We start with a nanobody modelled against the toxin CcdB from Xanthomonadaceae.

Here is the target: MSQFCVYANADPASRRAVPCWLNVQSDLIDTVESRVVVPLLPPEQAGPLLTRLMPALPVAGETMVMDTAQITSVPMQMLGPQVANLSSERLLIIEALDFLTHGI

And here is the starting design: QVQLVESGGGMVQPGGSLRLSCAASGFTFVLYDMSWVRRAPGKGPEWVSTIDSFGESTSYADSVKGRFTISRDNAKNTLYLQMNSLKPEDTALYYCARLRFIGDGWIYDHWGQGTQVTVSS

Computed backbone of the complex, before any changes:
Amino acid sequence: MSQFCVYANADPASRRAVPCWLNVQSDLIDTVESRVVVPLLPPEQAGPLLTRLMPALPVAGETMVMDTAQITSVPMQMLGPQVANLSSERLLIIEALDFLTHGI
Amino acid sequence: QVQLVESGGGMVQPGGSLRLSCAASGFTFVLYDMSWVRRAPGKGPEWVSTIDSFGESTSYADSVKGRFTISRDNAKNTLYLQMNSLKPEDTALYYCARLRFIGDGWIYDHWGQGTQVTVSS
């Protein structure tokens, strides 16, 4: 599981609401059986939220919204197959995380 | 762009079998639940079967339970419907459809062109 990669949600109970997870955890930090992730939502499920906090990201040719305020830790078993690599979007992702944590 | 292309339809006698395929492209197949929907002559669309995105949960209309089996191969981006013990009332145009969940509901946001199944003696 690599930072800025997107994984299909393997949990049937939440998969409908959260199609996939964005791994935001650094590759230099190994929490063994979990990863810190942010839900990616279809645009129709995102509310009228701030663009900085909820950026639109290209996931394999489809637009998904990063639901940054719902950042969480999930067991490795919740991470299905990799569906995208968003390393090219790291600036938007990091800016959303910084905004969440620092307000600027 | 999203494409769904059904194949495997044809004419078959009662009691026969057919296997339908739906080739999916232009989207990340493993993220989507998929359905088969059919339309008989002179009737509206009828839901046949649904499979979840990982292929772990399936459901069937009562009229086809025990005779039809939905499956998917996420490595090949393909949806299948195995139809056994076919009856004349199974005669219909069969569509592959992609589900999208919206809020507390769902829609079929993309459809194929359909493949014709005709069951007659």

Every structure and binding effect I describe is a computed prediction, not a measurement. Residues are numbered sequentially along each chain, without an antibody numbering scheme.

All three binding loops meet the target. In CDR1, Thr28, Val30 and Leu31 rest on the target's Val83, Pro81 and Ala8 respectively, and Tyr32 hydrogen-bonds to its Glu62. In CDR2, Phe54 lies across target residues Ala8 to Ala10, Arg15, Gly80 and Pro81, while Asp52 and Glu56 form salt bridges with that arginine. In CDR3, Arg98 pairs with the target's Glu62 and Arg100 with its Glu44, which the binder's Ile102 also touches. Phe101, in the same loop, leans on target Arg16.

## Variant 1

The pair p.Phe29Leu/p.Phe101Trp is a large predicted gain for binding. Position 29 has no lasting target contact with either side chain. Trp101 keeps the phenylalanine's packing on target Arg16 and its backbone hydrogen bond to target Gln45, while the binder's Asp52 loses its salt bridge. The broader indole may cover the arginine better, though this variant cannot separate the mutations. We carry both forward.

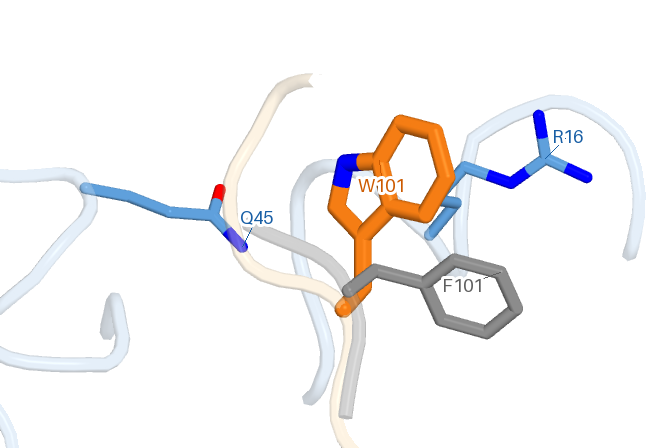
Here is p.Phe101Trp beside target Arg16 and Gln45, with the old side chain gray, the new one orange and target residues blue. The close-ups each come from a single predicted structure, whose polar contacts are dashed; the description keeps to bonds found in a majority of the models.

## Variant 2

At a quick pass, p.Arg100Glu seems to hurt predicted binding badly. The arginine packed against target Glu44 and formed a salt bridge with it, and the variant has no reliable pose. The likely reason is that attraction becomes repulsion between two acids.

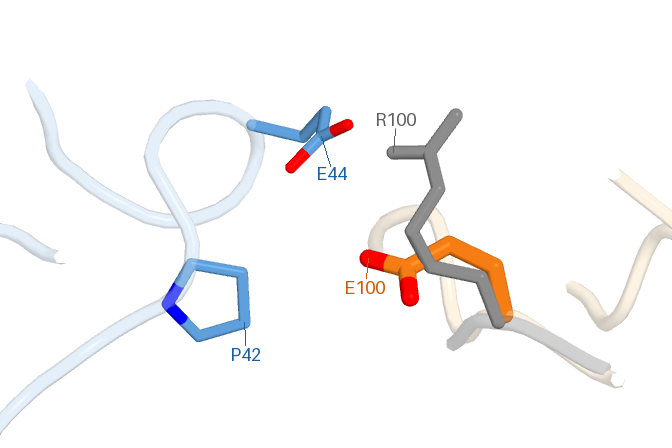
We see p.Arg100Glu with target Pro42 and Glu44.

## Variant 3

With p.Thr28Ala applied, binding is expected to be enhanced. Threonine touched the target's Ala60 and Val83, whereas alanine keeps only Val83. The contacts alone don't explain the gain, although a small nonpolar group may suit that hydrophobic spot. Ala28 joins the best design so far.

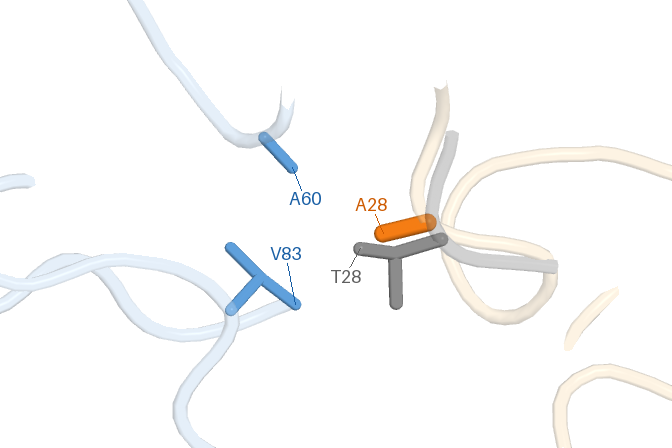
This is p.Thr28Ala near target Ala60 and Val83.

## Variant 4

Here's my read on p.Tyr32Arg/p.Arg100Glu/p.Trp101Phe: probably a large loss in modelled affinity. The original residues held the target's Glu62, Glu44 and Arg16 respectively, and no trustworthy pose emerges without them. Glu100 was already damaging alone in the binder, so we can't tell what the other mutations add.

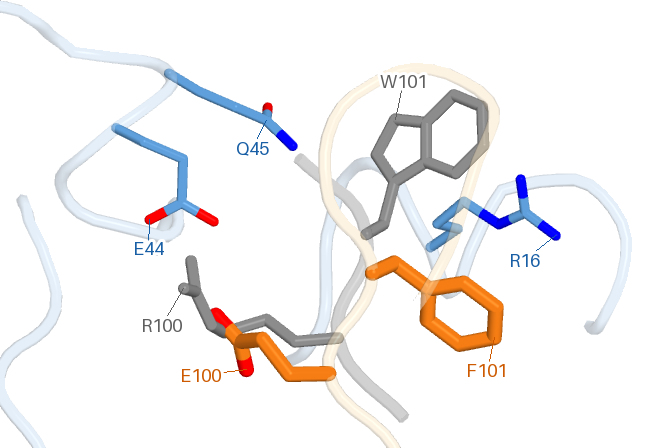
The view shows p.Arg100Glu/p.Trp101Phe with target Arg16, Glu44 and Gln45.

## Variant 5

The combination p.Val30Trp/p.Tyr32Val is a heavy loss for computed binding. Val30 sat against target Ala8 and Pro81, and Tyr32 hydrogen-bonded to target Glu62. The new placement is uncertain. Tryptophan may be too bulky here, and valine has no hydroxyl to offer the glutamate.

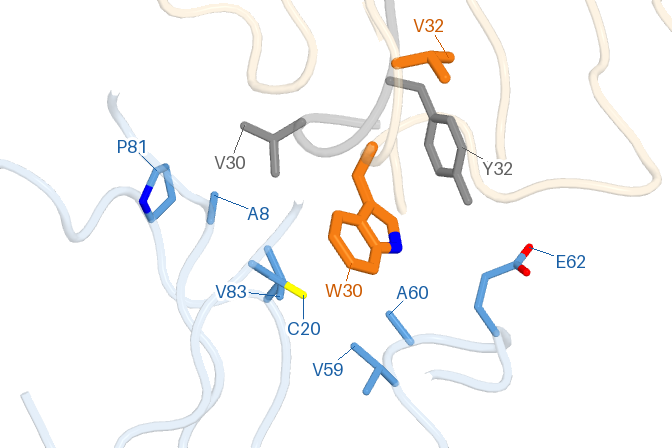
Here p.Val30Trp/p.Tyr32Val appears among target residues including Ala8, Glu62, Pro81 and Val83.

## Variant 6

On a first look, p.Leu31Ile/p.Asp52Arg/p.Arg100Gly seems to hurt modelled binding severely. Ile31 keeps leucine's contacts and adds target Pro19. Arg52 hydrogen-bonds to the backbone of target Pro12 but brings positive charge near the target's Arg15 and Arg16, and Gly100 gives up the bridge to target Glu44.

Elsewhere in the binder, Val30 loses its packing, while CDR1 gains backbone hydrogen bonds and Asp33 a salt bridge. I suspect the unfavorable charge changes outweigh those additions.

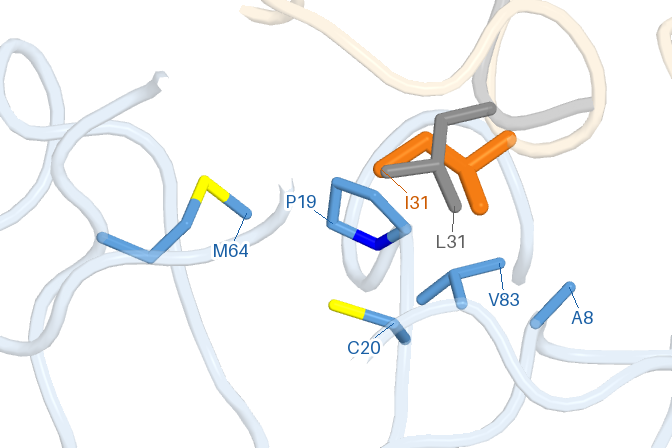
We see p.Leu31Ile with target Ala8, Pro19, Cys20, Met64 and Val83.

## Variant 7

With p.Ala28Ser/p.Ser53Asn/p.Trp101Phe applied, predicted binding is sharply reduced. Positions 28 and 101 keep their partners, Asn53 hydrogen-bonds to target Arg15, which serine only grazed, and new salt bridges appear elsewhere. These contacts don't account for the drop, though losing the larger ring at 101 would fit the first variant.

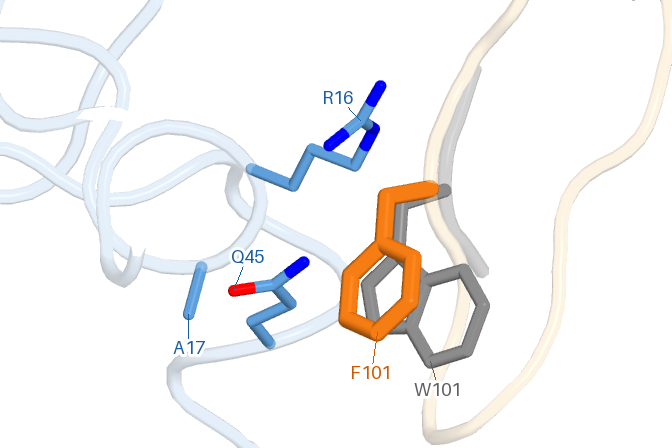
This is p.Trp101Phe beside target Arg16, Ala17 and Gln45.

## Variant 8

My read on p.Phe27Trp/p.Ala28Ile/p.Ser53Glu is probably a major loss in computed affinity. Phe27 rested on target Glu62 and Ala28 on target Val83, while Ser53 skimmed target Arg15. The variant can't be placed with confidence, so crowding from larger neighboring side chains in CDR1 is only a guess.

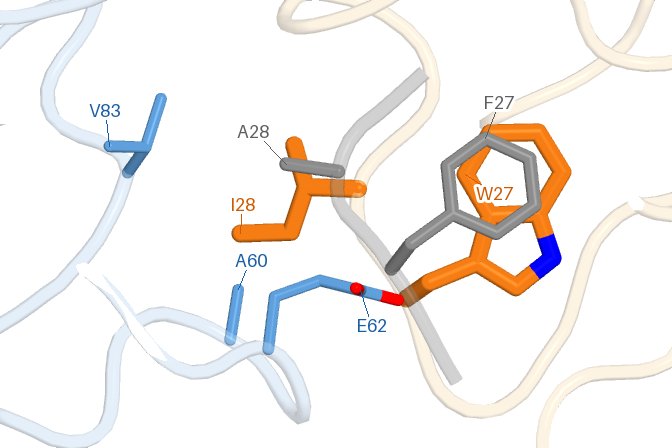
The view shows p.Phe27Trp/p.Ala28Ile with target Ala60, Glu62 and Val83.

## Variant 9

The mutation p.Trp101Tyr is a large predicted loss for binding. Tyrosine still lies against target Arg16 and even hydrogen-bonds to it, and the binder's Asp52 regains its salt bridge, but the backbone bond to target Gln45 disappears. Here position 101 is isolated, and I infer that an extra polar contact cannot replace the indole's broad face and fit.

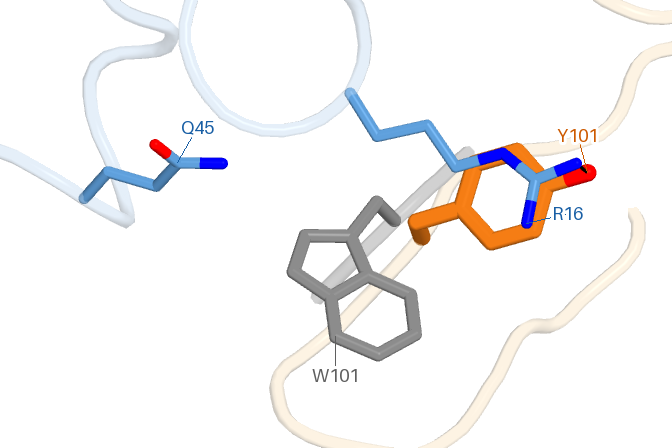
Here is p.Trp101Tyr with target Arg16 and Gln45.

## Variant 10

At a glance, p.Gly26Arg/p.Leu31Tyr/p.Asp52Tyr seems to hurt computed binding greatly. Leu31 nestled against target Ala8 and Val83, while Gly26 and Asp52 only brushed the surface. All three grow considerably and no dependable pose results, perhaps because there isn't room.

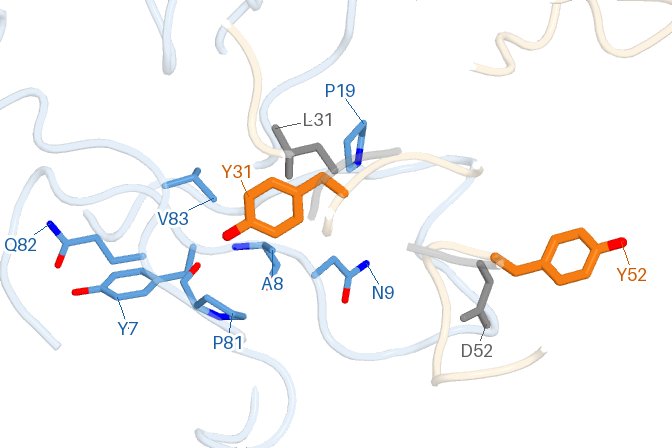
With the variant laid onto the earlier design's pose, we see p.Leu31Tyr/p.Asp52Tyr near target residues including Ala8, Pro19, Pro81 and Val83.

## Variant 11

With p.Ser53Arg/p.Trp106Gln applied, binding is expected to be much weaker. Arg53 reaches further than serine and hydrogen-bonds to the backbone of target Arg15, but sets like charges side by side. Gln106 loses tryptophan's packing on target Arg16, and the binder's Phe54 slips off target Gly80 and Pro81. Repulsion and lost packing plausibly outweigh the contacts gained elsewhere.

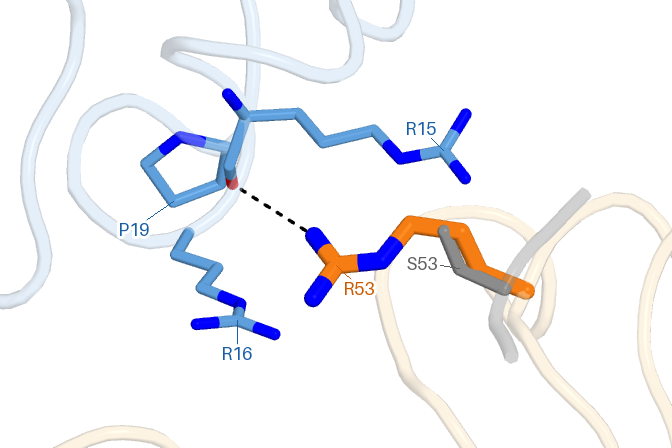
This is p.Ser53Arg beside target Arg15, Arg16 and Pro19.

## Variant 12

Here's my read on p.Gly26Val: probably a loss in predicted affinity. Glycine lightly touched the target's Ala60, Gly61 and Glu62, and valine brushes just the first two. That explains little, though the loop may prefer glycine's backbone freedom to a branched side chain.

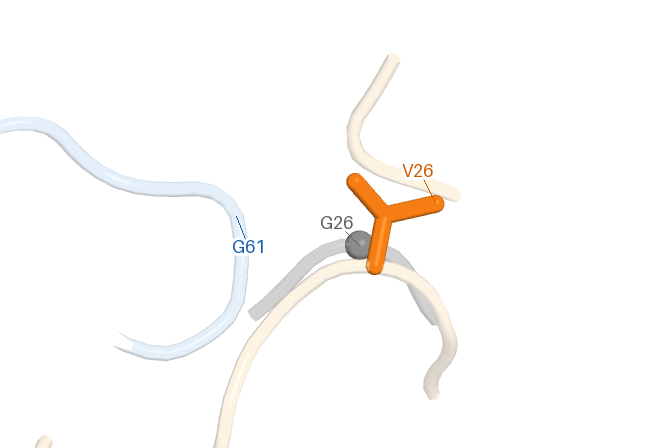
We see p.Gly26Val next to target Gly61.

## Variant 13

The pair p.Gly26His/p.Trp101Gln is a steep loss for modelled binding. His26 stays as peripheral as glycine, and the binder's Phe27 gains a backbone bond to target Ala60. Gln101 hydrogen-bonds to target Arg16 but loses both the packing there and the bond to target Gln45. That echoes the tyrosine result, although histidine may share the blame.

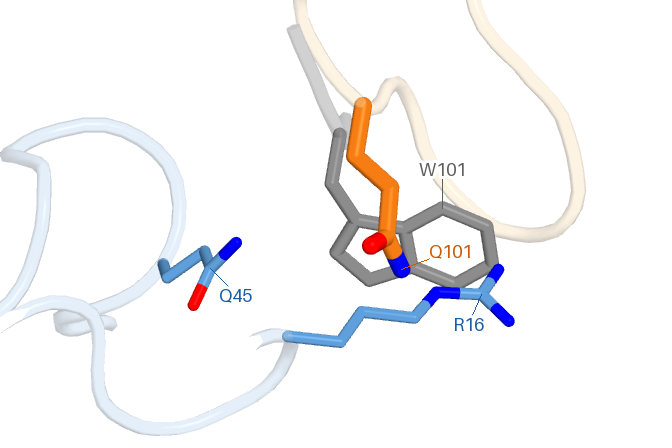
The view shows p.Trp101Gln with target Arg16 and Gln45.

## Variant 14

A quick pass on p.Ser53Tyr/p.Glu56Met suggests it hurts predicted binding badly. Tyr53 presses on target Arg15, which serine hardly reached, and bonds to the backbone of target Asn9. Met56 cannot keep the salt bridge to that arginine. The pose shifts, and although the binder's Asp33 picks up the arginine, its Phe54 leaves target Ala8, Asn9 and Arg15. That disruption may be the main cost.

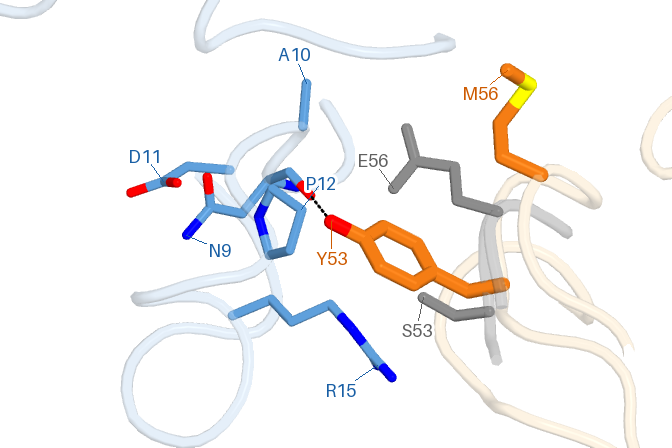
Here is p.Ser53Tyr/p.Glu56Met with target Asn9 through Pro12 and Arg15.

## Variant 15

With p.Gly26Tyr/p.Ser53Tyr/p.Arg98Trp applied, computed binding is greatly reduced. Arg98 supplied a salt bridge to target Glu62 that tryptophan cannot make, and tyrosines replace small residues that scarcely met the target. With no credible pose to inspect, either lost charge or added bulk could be responsible.

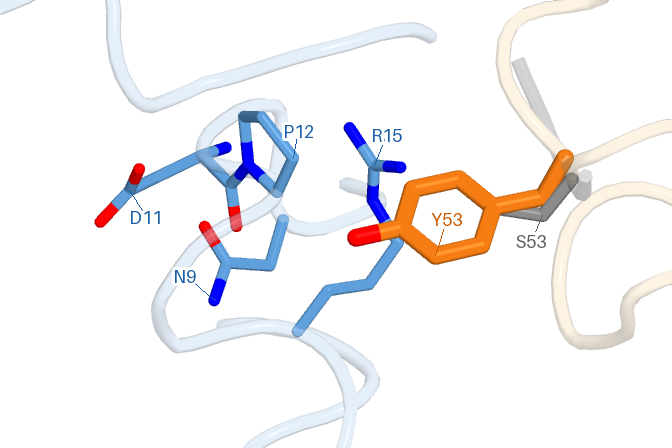
With the variant overlaid on the earlier design's pose, p.Ser53Tyr appears beside target Asn9, Asp11, Pro12 and Arg15.

## Variant 16

My read on p.Val30Ile/p.Asp52Asn/p.Gly105Lys is probably a gain in predicted affinity. Ile30 keeps valine's packing on target Ala8 and Pro81, position 52 still only grazes target Arg15, and position 105 has no persistent contact before or after. The binder's Leu31 loses target Val83. Isoleucine may fill its patch better, but the contacts don't settle which mutation helps. We keep all three.

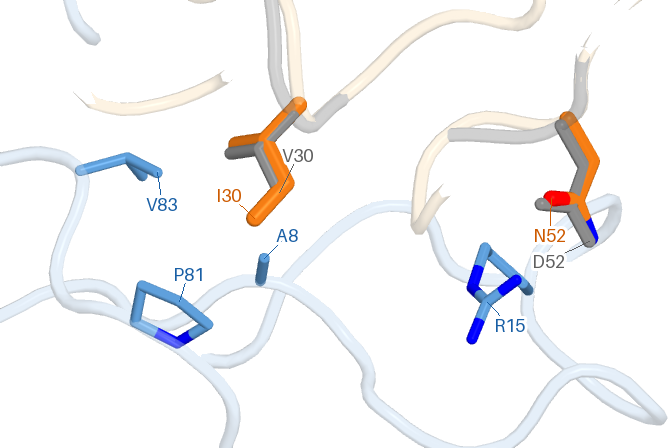
We see p.Val30Ile/p.Asp52Asn with target Ala8, Arg15, Pro81 and Val83.

## What this target wants

That last variant is the best overall. It carries p.Thr28Ala/p.Phe29Leu/p.Val30Ile/p.Asp52Asn/p.Phe101Trp/p.Gly105Lys, has a confidently modelled interface, and is predicted to bind far better than the start.

Here is its sequence: QVQLVESGGGMVQPGGSLRLSCAASGFALILYDMSWVRRAPGKGPEWVSTINSFGESTSYADSVKGRFTISRDNAKNTLYLQMNSLKPEDTALYYCARLRWIGDKWIYDHWGQGTQVTVSS

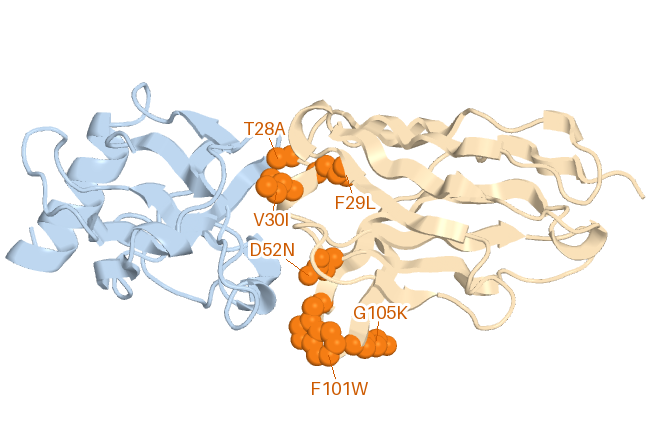
The whole final complex shows the target in pale blue and the binder in pale orange, with side chains that differ from the start as orange spheres.

The predictions favor a binder that answers the target's charges: Arg100 for target Glu44, Arg98 and the Tyr32 hydroxyl for target Glu62, and Glu56 for target Arg15. Of these, only position 100 was changed alone. They also favor broad aromatic faces against the target's arginines, with the binder's Trp101 on Arg16 and its Phe54, never varied, over Arg15 and the surrounding surface.

Against the target's hydrophobic Ala8, Pro81 and Val83, they favor modest nonpolar side chains in CDR1: alanine at 28, and aliphatic residues such as isoleucine at 30 and leucine at 31.

They argue most directly against glutamate at binder position 100, tyrosine in place of Trp101, and valine in place of Gly26. More tentatively, since those mutations came in groups, they discourage bulky replacements in CDR1 or at Ser53, giving up Trp106, and putting positive charge at binder positions 52 or 53, beside the target's arginines.